A protein surface that mixes charged side chains, small hydrophobic patches and exposed backbone poses a problem of balance: a binder must cover the nonpolar parts while compensating the polar groups for the water they lose. Here that surface belongs to a bacterial SCP orthologue domain-containing protein from the Terrabacteria group, and the binder is a nanobody. None of these designs has been made or assayed; all structures and outcomes are predictions.

Target sequence: MARAKIPDEVGGPATRAAVAGGADRETTATAVRYLLQLLAERAPGNTVEVRVPPFGAVQCIPGPRHTRGTPPNVIETDAATWLSLASGGTTWEEGVASGRIHASGQRASLEGLVPLRY

Starting nanobody: DVQLVESGGGLVQAGGSLRLSCAASGFTDDIFLLYWGRQAPGKGREWVSGILASGGIKAYAKSVKGRFTISRDNAKNTLYLQMNNLKPEDTALYYCARLDLDEGEEVYWGQGTQVTVSS

Here is the predicted structure of the unmutated complex.
Amino acid sequence: MARAKIPDEVGGPATRAAVAGGADRETTATAVRYLLQLLAERAPGNTVEVRVPPFGAVQCIPGPRHTRGTPPNVIETDAATWLSLASGGTTWEEGVASGRIHASGQRASLEGLVPLRY
Amino acid sequence: DVQLVESGGGLVQAGGSLRLSCAASGFTDDIFLLYWGRQAPGKGREWVSGILASGGIKAYAKSVKGRFTISRDNAKNTLYLQMNNLKPEDTALYYCARLDLDEGEEVYWGQGTQVTVSS
Repeated sequence: MARAKIPDEVGGPATRAAVAGGADRETTATAVRYLLQLLAERAPGNTVEVRVPPFGAVQCIPGPRHTRGTPPNVIETDAATWLSLASGGTTWEEGVASGRIHASGQRASLEGLVPLRY
Repeated sequence: DVQLVESGGGLVQAGGSLRLSCAASGFTDDIFLLYWGRQAPGKGREWVSGILASGGIKAYAKSVKGRFTISRDNAKNTLYLQMNNLKPEDTALYYCARLDLDEGEEVYWGQGTQVTVSS
């Protein structure tokens, strides 16, 4: 059974509410997952895993597949930082420098891919 | 276990109204999206309308906006779809679905209730 996607008609408003602040947990979860969905659509691929626990994760970015003996490319951040990255409130560089984004692996970067259009 | 049960379908003349219900049971997660979908004969599933558990966001497919209203009653754990000004192209099996948002992307489906709109 194919995985369901969050419709733009739900995801867009949820994202706008979450970015504005004060959104409840459901709206935040919906926004986080929807924005991860948009990232994977903008940069389809399996080179980088982006994790935003507890709400979701995606694979993205074209490139060589991970091979045995090489470190995986992983980006992990929290919901607030992910929302800020996706909306343009925090740059990729700022998020990494401040320690709010954990990036591991040579290709683990979202520079040029954020902010997203929602 | 978990269960979604639709009711309220039937045969109605064009221009008429129906109210669908979806009773949910057995779910433990508090963060989820509820929606109605439909499947006309020989066609794929079409998303119709969705609502967050909190009720703060409601959304509709373009083809039904202005005619259909989604709502929920948390005390009864029931999802509703009020369908007004029905058209023959609304004829379909209508089912409710639940997408859990807290963990994984599991989708639960009901069995569906048939809506038939005669011209």

Each step mutates the best design so far. Residues are numbered sequentially along each chain, not by an antibody scheme, and belong to the nanobody unless marked as the target's.

Problem 1. L33 in CDR1 rests on target V10, L52 in CDR2 lies against target T30, and L99 in CDR3 grazes target I6 and R33. What do L33→F, L52→W and L99→I do together?

Solution. The predicted effect is strongly negative, and no reliable binding pose emerges. The aromatic rings may be too bulky for the leucine sites, though no mutation can be singled out.

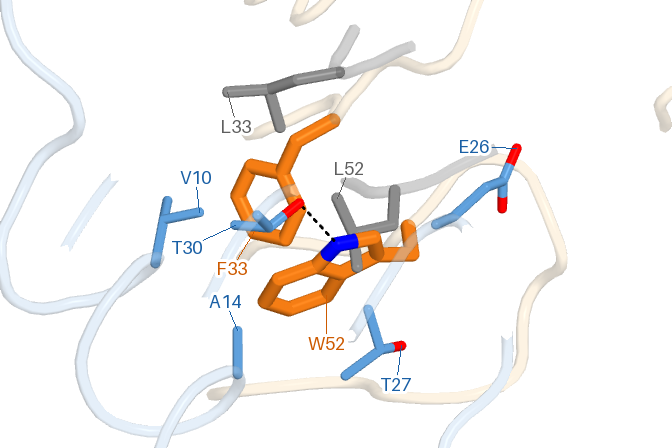
L52→W and L33→F near target V10, A14, E26, T27 and T30, with old side chains gray, new ones orange and target residues blue. Dashes in these pictures mark polar contacts in a single prediction; a bond that most other predictions lack is treated as absent in the text.

Problem 2. F32 in CDR1 only brushes target E26. What if F32→Y accompanies L52→W, which replaces the contact with target T30?

Solution. The pair scores far below the starting design and cannot be placed with confidence. Tryptophan at 52 is shared with the previous step, which makes it the likelier cause.

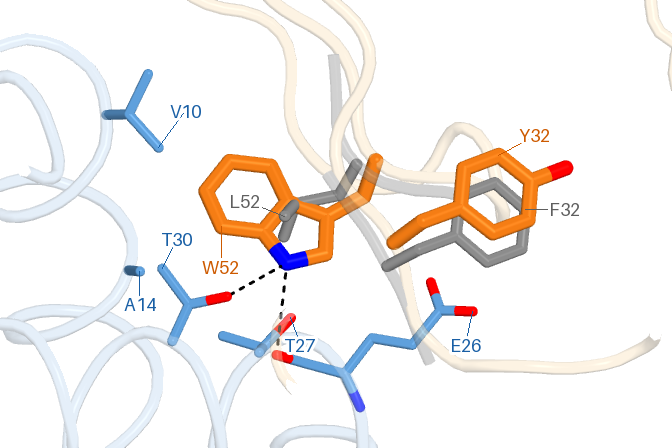
L52→W and F32→Y beside target V10, A14, E26, T27 and T30.

Problem 3. I57 in CDR2 covers target V10, P13 and A14. In CDR3, L99 skims target I6 and R33, while L101 lies against target T30 and R33, its backbone hydrogen-bonded to that arginine. How do I57→L, L99→E and L101→E fare?

Solution. They come out far behind in the prediction, without a dependable pose. Even near an arginine, burying carboxylates where leucines sat may cost too much.

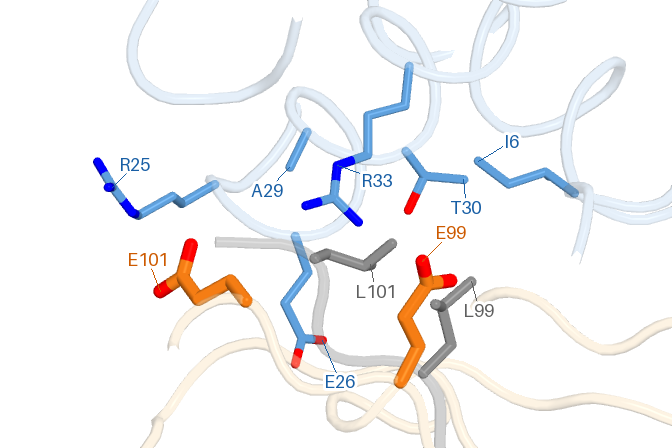
L101→E and L99→E laid onto the earlier pose, with target I6, R25, E26, A29, T30 and R33.

Problem 4. L52 meets target T30, the A53 backbone hydrogen-bonds to target E26, and D102 in CDR3 lightly touches target R33, P54 and F55. What follows from L52→D, A53→D and D102→N?

Solution. The result is a large negative predicted effect and an uncertain pose. The new aspartates in CDR2 plausibly repel target D24 and E26.

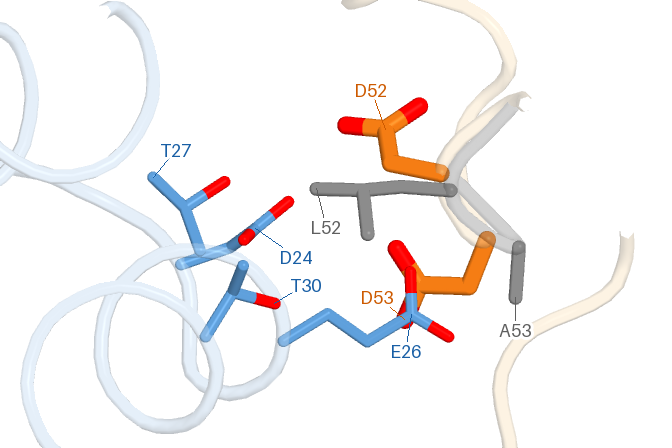
L52→D and A53→D laid onto the earlier pose, with target D24, E26, T27 and T30.

Problem 5. I57 sits on target V10, P13 and A14, and E103 in CDR3 just reaches target R33. How does a design with I57→Y and E103→Q compare?

Solution. It scores far below the start, with no trustworthy pose. Tyrosine may fit this patch of small side chains poorly, but its effect is not separated from that of the glutamine.

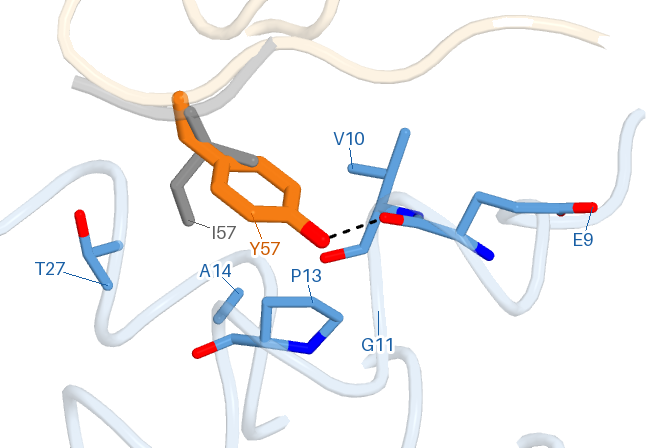
I57→Y with target E9, V10, G11, P13, A14 and T27.

Problem 6. L52 contacts target T30, close to the acidic target residues D24 and E26. What does L52→K do alone?

Solution. Lysine comes out far behind in the prediction, and the complex is no longer confidently modelled. The position appears to need nonpolar packing more than a charge complementary to its neighbours.

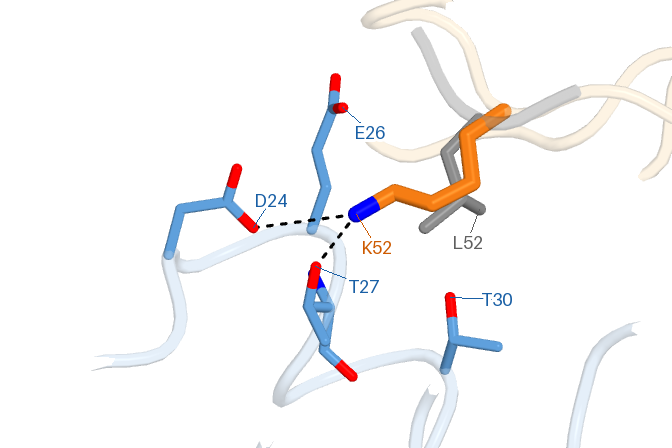
L52→K with target D24, E26, T27 and T30.

Problem 7. D100 and G104 in CDR3 both hydrogen-bond to target R33 through their backbones. What is the effect of D100→A with G104→D?

Solution. The variant scores about level with the start, which remains the best design so far. A100 keeps the backbone bond, while D104 has no lasting contact. Either both mutations matter little or their effects cancel.

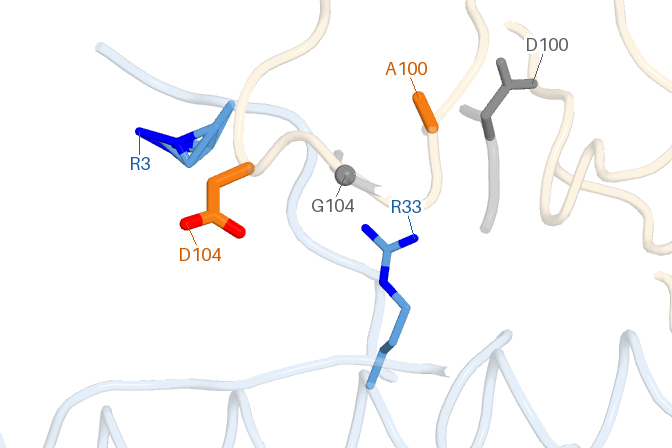
D100→A and G104→D with target R3 and R33.

Problem 8. I31 in CDR1 lies along target R25, E26 and A29, and the G104 backbone bonds to target R33. What happens with I31→N and G104→Y?

Solution. The predicted effect is negative, and the pose becomes unreliable. Asparagine may give up useful nonpolar contact with the helix, or tyrosine may disturb a loop shape that glycine allows.

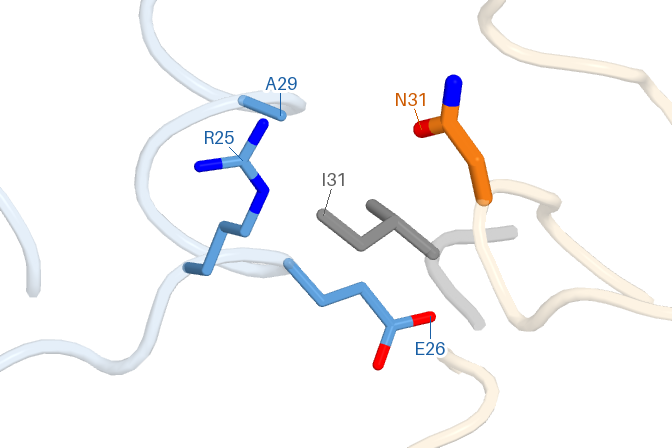
I31→N with target R25, E26 and A29.

Problem 9. D100 reaches target R33 through a backbone hydrogen bond. How does D100→S fare alone?

Solution. Serine scores above the start and is carried forward. The backbone bond persists, while L52 loses contact with target T30 and A59 with target V10. These contacts do not explain the gain; a small neutral residue may simply suit the loop.

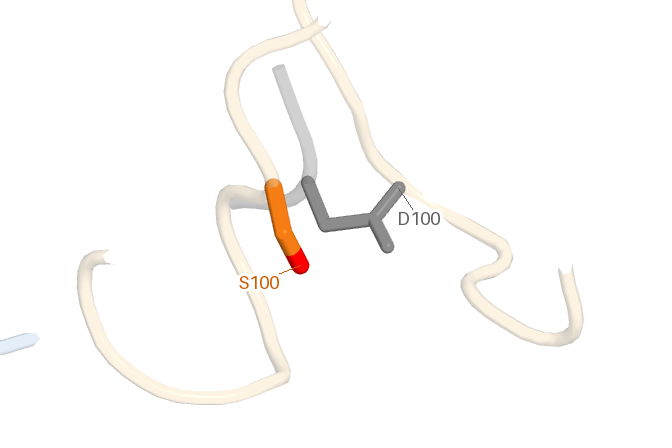
D100→S, with no target residue near enough to be drawn.

Problem 10. L52 now leans on target E26, and the G104 backbone still bonds to target R33. What do L52→Y and G104→Q bring?

Solution. They come out far behind the S100 design in the prediction, with no credible pose. Trouble with another aromatic at 52 suggests limited room, although glutamine may contribute.

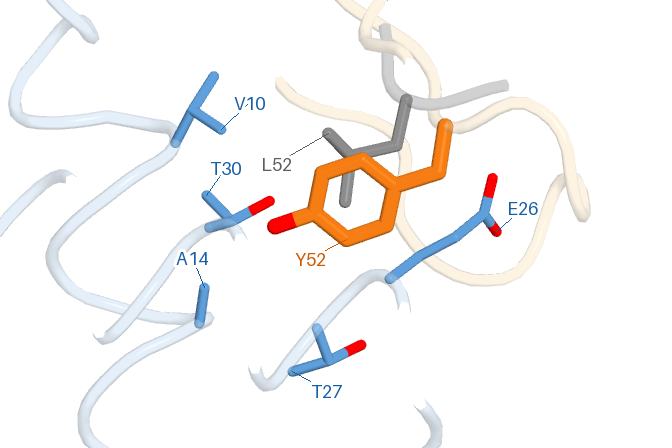
L52→Y with target V10, A14, E26, T27 and T30.

Problem 11. I31 touches target R25 and E26, and L52 shares that glutamate. What is predicted for I31→H with L52→S?

Solution. The predicted effect is strongly negative, leaving the pose unresolved. Both mutations replace aliphatic side chains with more polar ones, probably weakening the packing along the target helix.

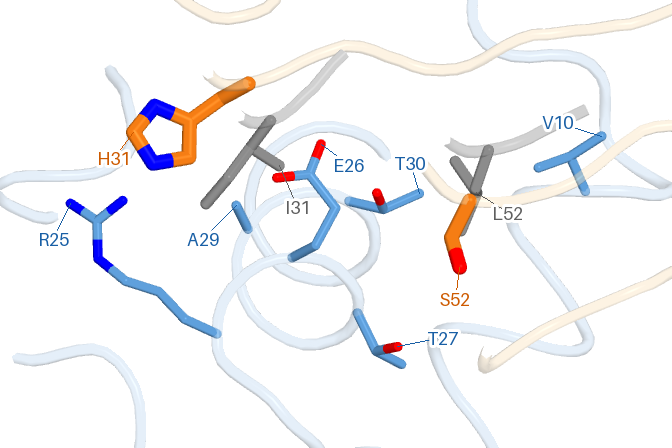
I31→H and L52→S with target V10, R25, E26, T27, A29 and T30.

Problem 12. S54 in CDR2 hydrogen-bonds to target E26 through side chain and backbone. L99 contacts target I6, and L101 meets target T30 while its backbone bonds to target R33. How do S54→R, L99→E and L101→Y fare?

Solution. The variant scores far below the best design so far and has no reliable pose. Arginine may fail to reproduce serine's short-range bonding, and glutamate seems a poor partner for isoleucine, but the causes are entangled.

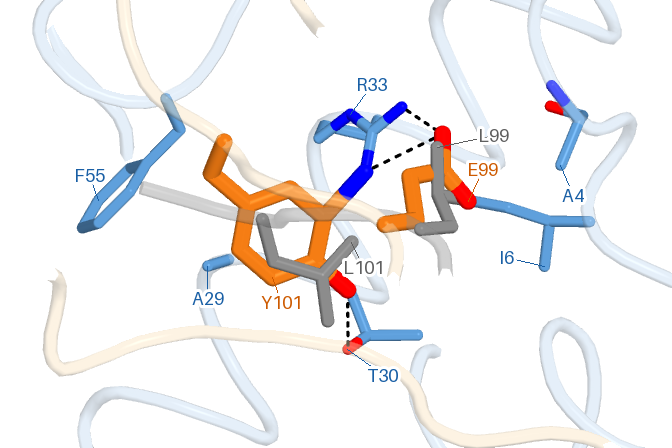
L101→Y and L99→E with target A4, I6, A29, T30, R33 and F55.

Problem 13. I31 rests on target R25 and E26, while the backbones of A53 and G104 bond to target E26 and R33, respectively. What comes of I31→E, A53→L and G104→Q?

Solution. The combination comes out far behind in the prediction. E31 forms a salt bridge with target R25 but leaves target E26, L53 keeps the backbone bond, and Q104 has no stable contact. S54 gains a hydrogen bond to target D24, and E105 a salt bridge with target R33. The contacts do not account for so large a loss, though exposed ion pairs often add little.

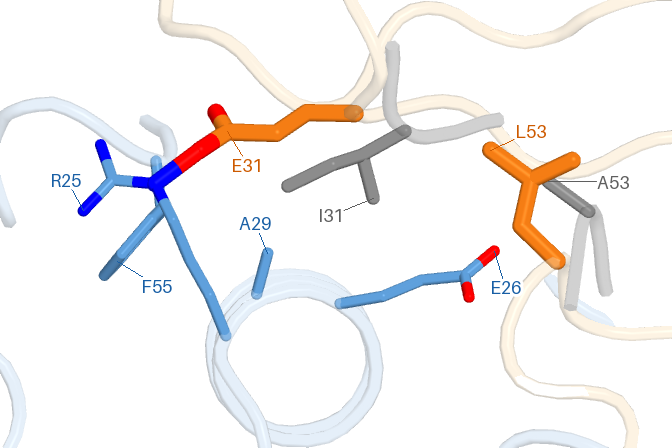
I31→E and A53→L with target R25, E26, A29 and F55.

Problem 14. The S100 backbone bonds to target R33. What does S100→W do?

Solution. Tryptophan scores below serine. The backbone bond survives and L52 regains target T30, so the contacts offer no explanation. The large ring finds no target partner and may burden the loop.

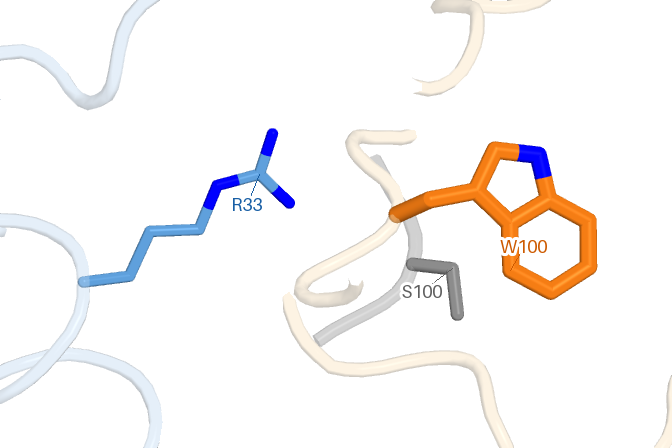
S100→W with target R33.

Problem 15. L101 touches target T30 and makes a backbone hydrogen bond to target R33. How does L101→Y do by itself?

Solution. Its predicted effect is negative. Y101 keeps the backbone bond, spreads over target I6, A29, T30 and R33, and hydrogen-bonds to the threonine. L52 and A59 also recover target T30 and V10, respectively. However, S100 loses its bond to target R33, suggesting that the ring gains contact by shifting the loop.

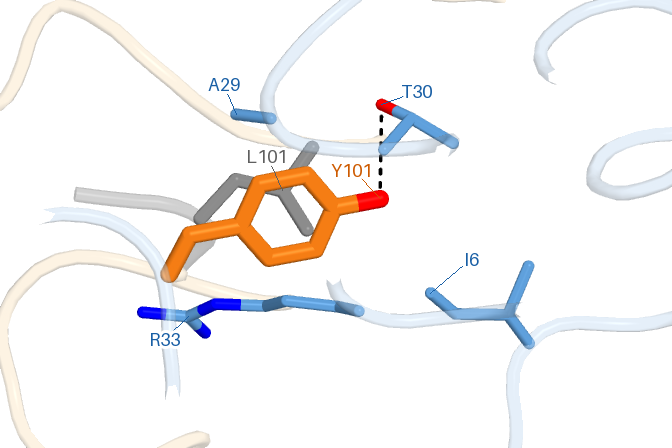
L101→Y with target I6, A29, T30 and R33.

Problem 16. Further along CDR3, E105 now only grazes target A2, R33 and A57, and V107 rests on target A4. What do E105→Q and V107→T do?

Solution. The pair comes out ahead in the prediction and joins S100 in the best design so far. Q105 lies against target R3, R33 and G56, hydrogen-bonding to target R3 and the backbone of target A57. T107 still touches target A4 and now bonds to its backbone, and L99 also reaches that alanine. Both mutations add hydrogen-bond donors with little change in size, a likely benefit that cannot be assigned to either alone.

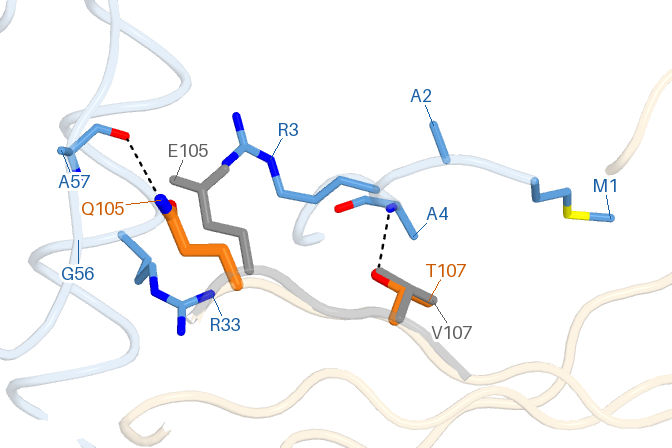
E105→Q and V107→T with target M1, A2, R3, A4, R33, G56 and A57.

Problem 17. L52 contacts target E26, A59 in CDR2 contacts target E9, and T107 touches and hydrogen-bonds to target A4. What follows from L52→Y, A59→M and T107→M?

Solution. This design scores far below the best so far and cannot be confidently positioned. Every side chain grows, so crowding is plausible, and methionine lacks the hydroxyl that bonded to the target backbone.

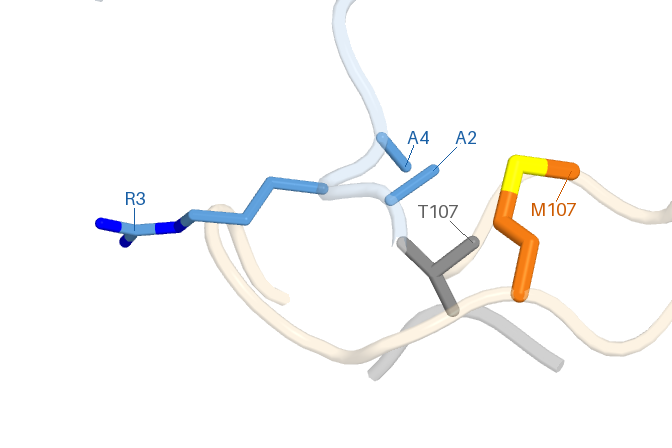
T107→M with target A2, R3 and A4.

Problem 18. Y35 in CDR1 sits against target A4, and A59 against target E9. How do Y35→W and A59→V fare?

Solution. The predicted effect is strongly negative, with no dependable pose. One or both larger side chains may hold the nanobody away from the target's N-terminal region.

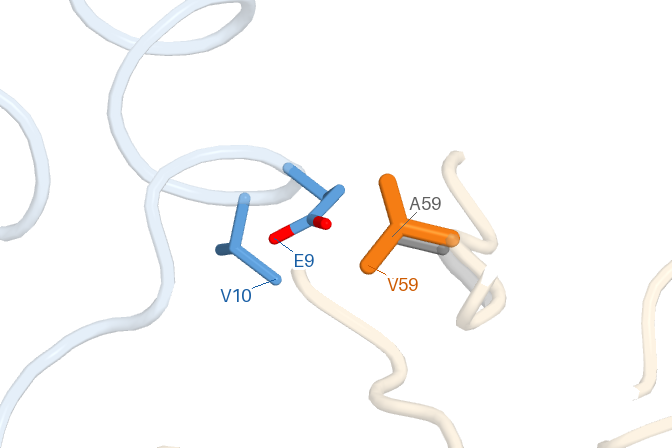
A59→V laid onto the earlier pose, with target E9 and V10.

Problem 19. I31 lies on target R25 and E26, while T28 in CDR1 and, by now, G104 make no consistent contact. What is the effect of T28→E, I31→L and G104→D?

Solution. The variant scores above the best design so far, and all three mutations are kept. L31 retains the old contacts and adds target F55. L101 gains packing against target A29 and T30, and the D102 backbone bonds to target R33. Leucine's different branching may improve the fit, but E28 and D104, though without steady contacts, could help through charge or loop shape.

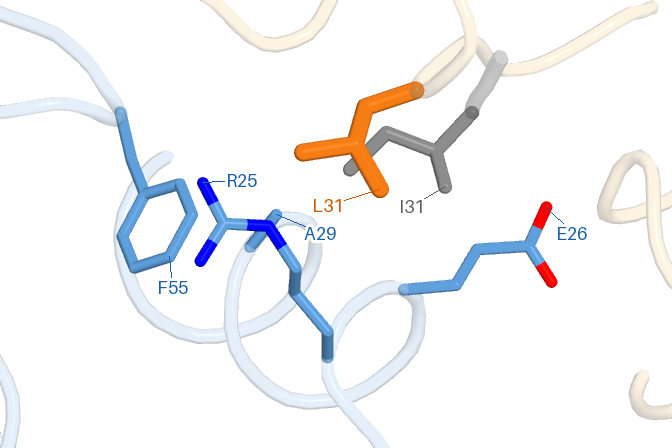
I31→L with target R25, E26, A29 and F55.

The best design overall carries T28→E, I31→L, D100→S, G104→D, E105→Q and V107→T. It comes out far ahead of the start in the prediction, with a confidently modelled interface.

Final nanobody: DVQLVESGGGLVQAGGSLRLSCAASGFEDDLFLLYWGRQAPGKGREWVSGILASGGIKAYAKSVKGRFTISRDNAKNTLYLQMNNLKPEDTALYYCARLSLDEDQETYWGQGTQVTVSS

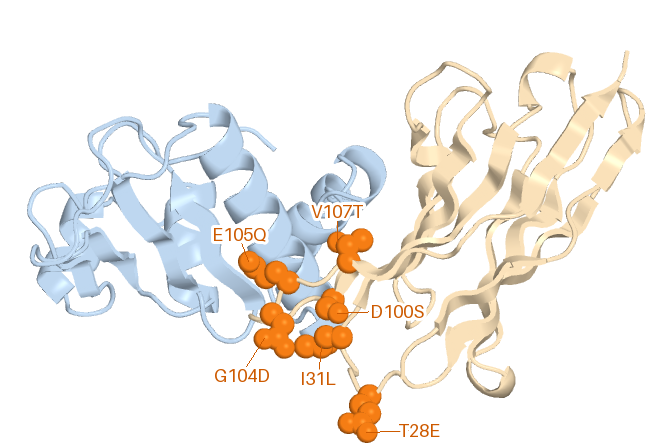
The final complex, with the target pale blue, the binder pale orange and side chains that differ from the start as orange spheres.

Against this target, the predictions favor medium-sized aliphatic side chains along the helices: L31 on target R25 and E26 and the nearby target F55, L52 on target E26 and T30, and L101 on target A29, T30 and R33. L33 covers target I6 and V10, and I57 covers target P13 and A14. Y35, a small A59 and the framework residues R45, W47 and W109 line the target's N-terminal stretch.

For polar contacts, they favor neutral side chains and backbone hydrogen bonds. S54 bonds to target E26, Q105 and T107 to the backbones of target A57 and A4, and the backbone of E103 to that of target P54. Target R33 is held by the backbones of D102 and S100, with serine the preferred residue among those tried at 100.

The predictions argue against lysine at 52, tryptophan at 100 and tyrosine at 101, each tried alone. Less directly, the combined mutations caution against other replacements of L52, polar residues at 31, glutamate at 99 or 101, and extra bulk at 57 or 59. Added contacts or salt bridges alone are no assurance of better predicted binding.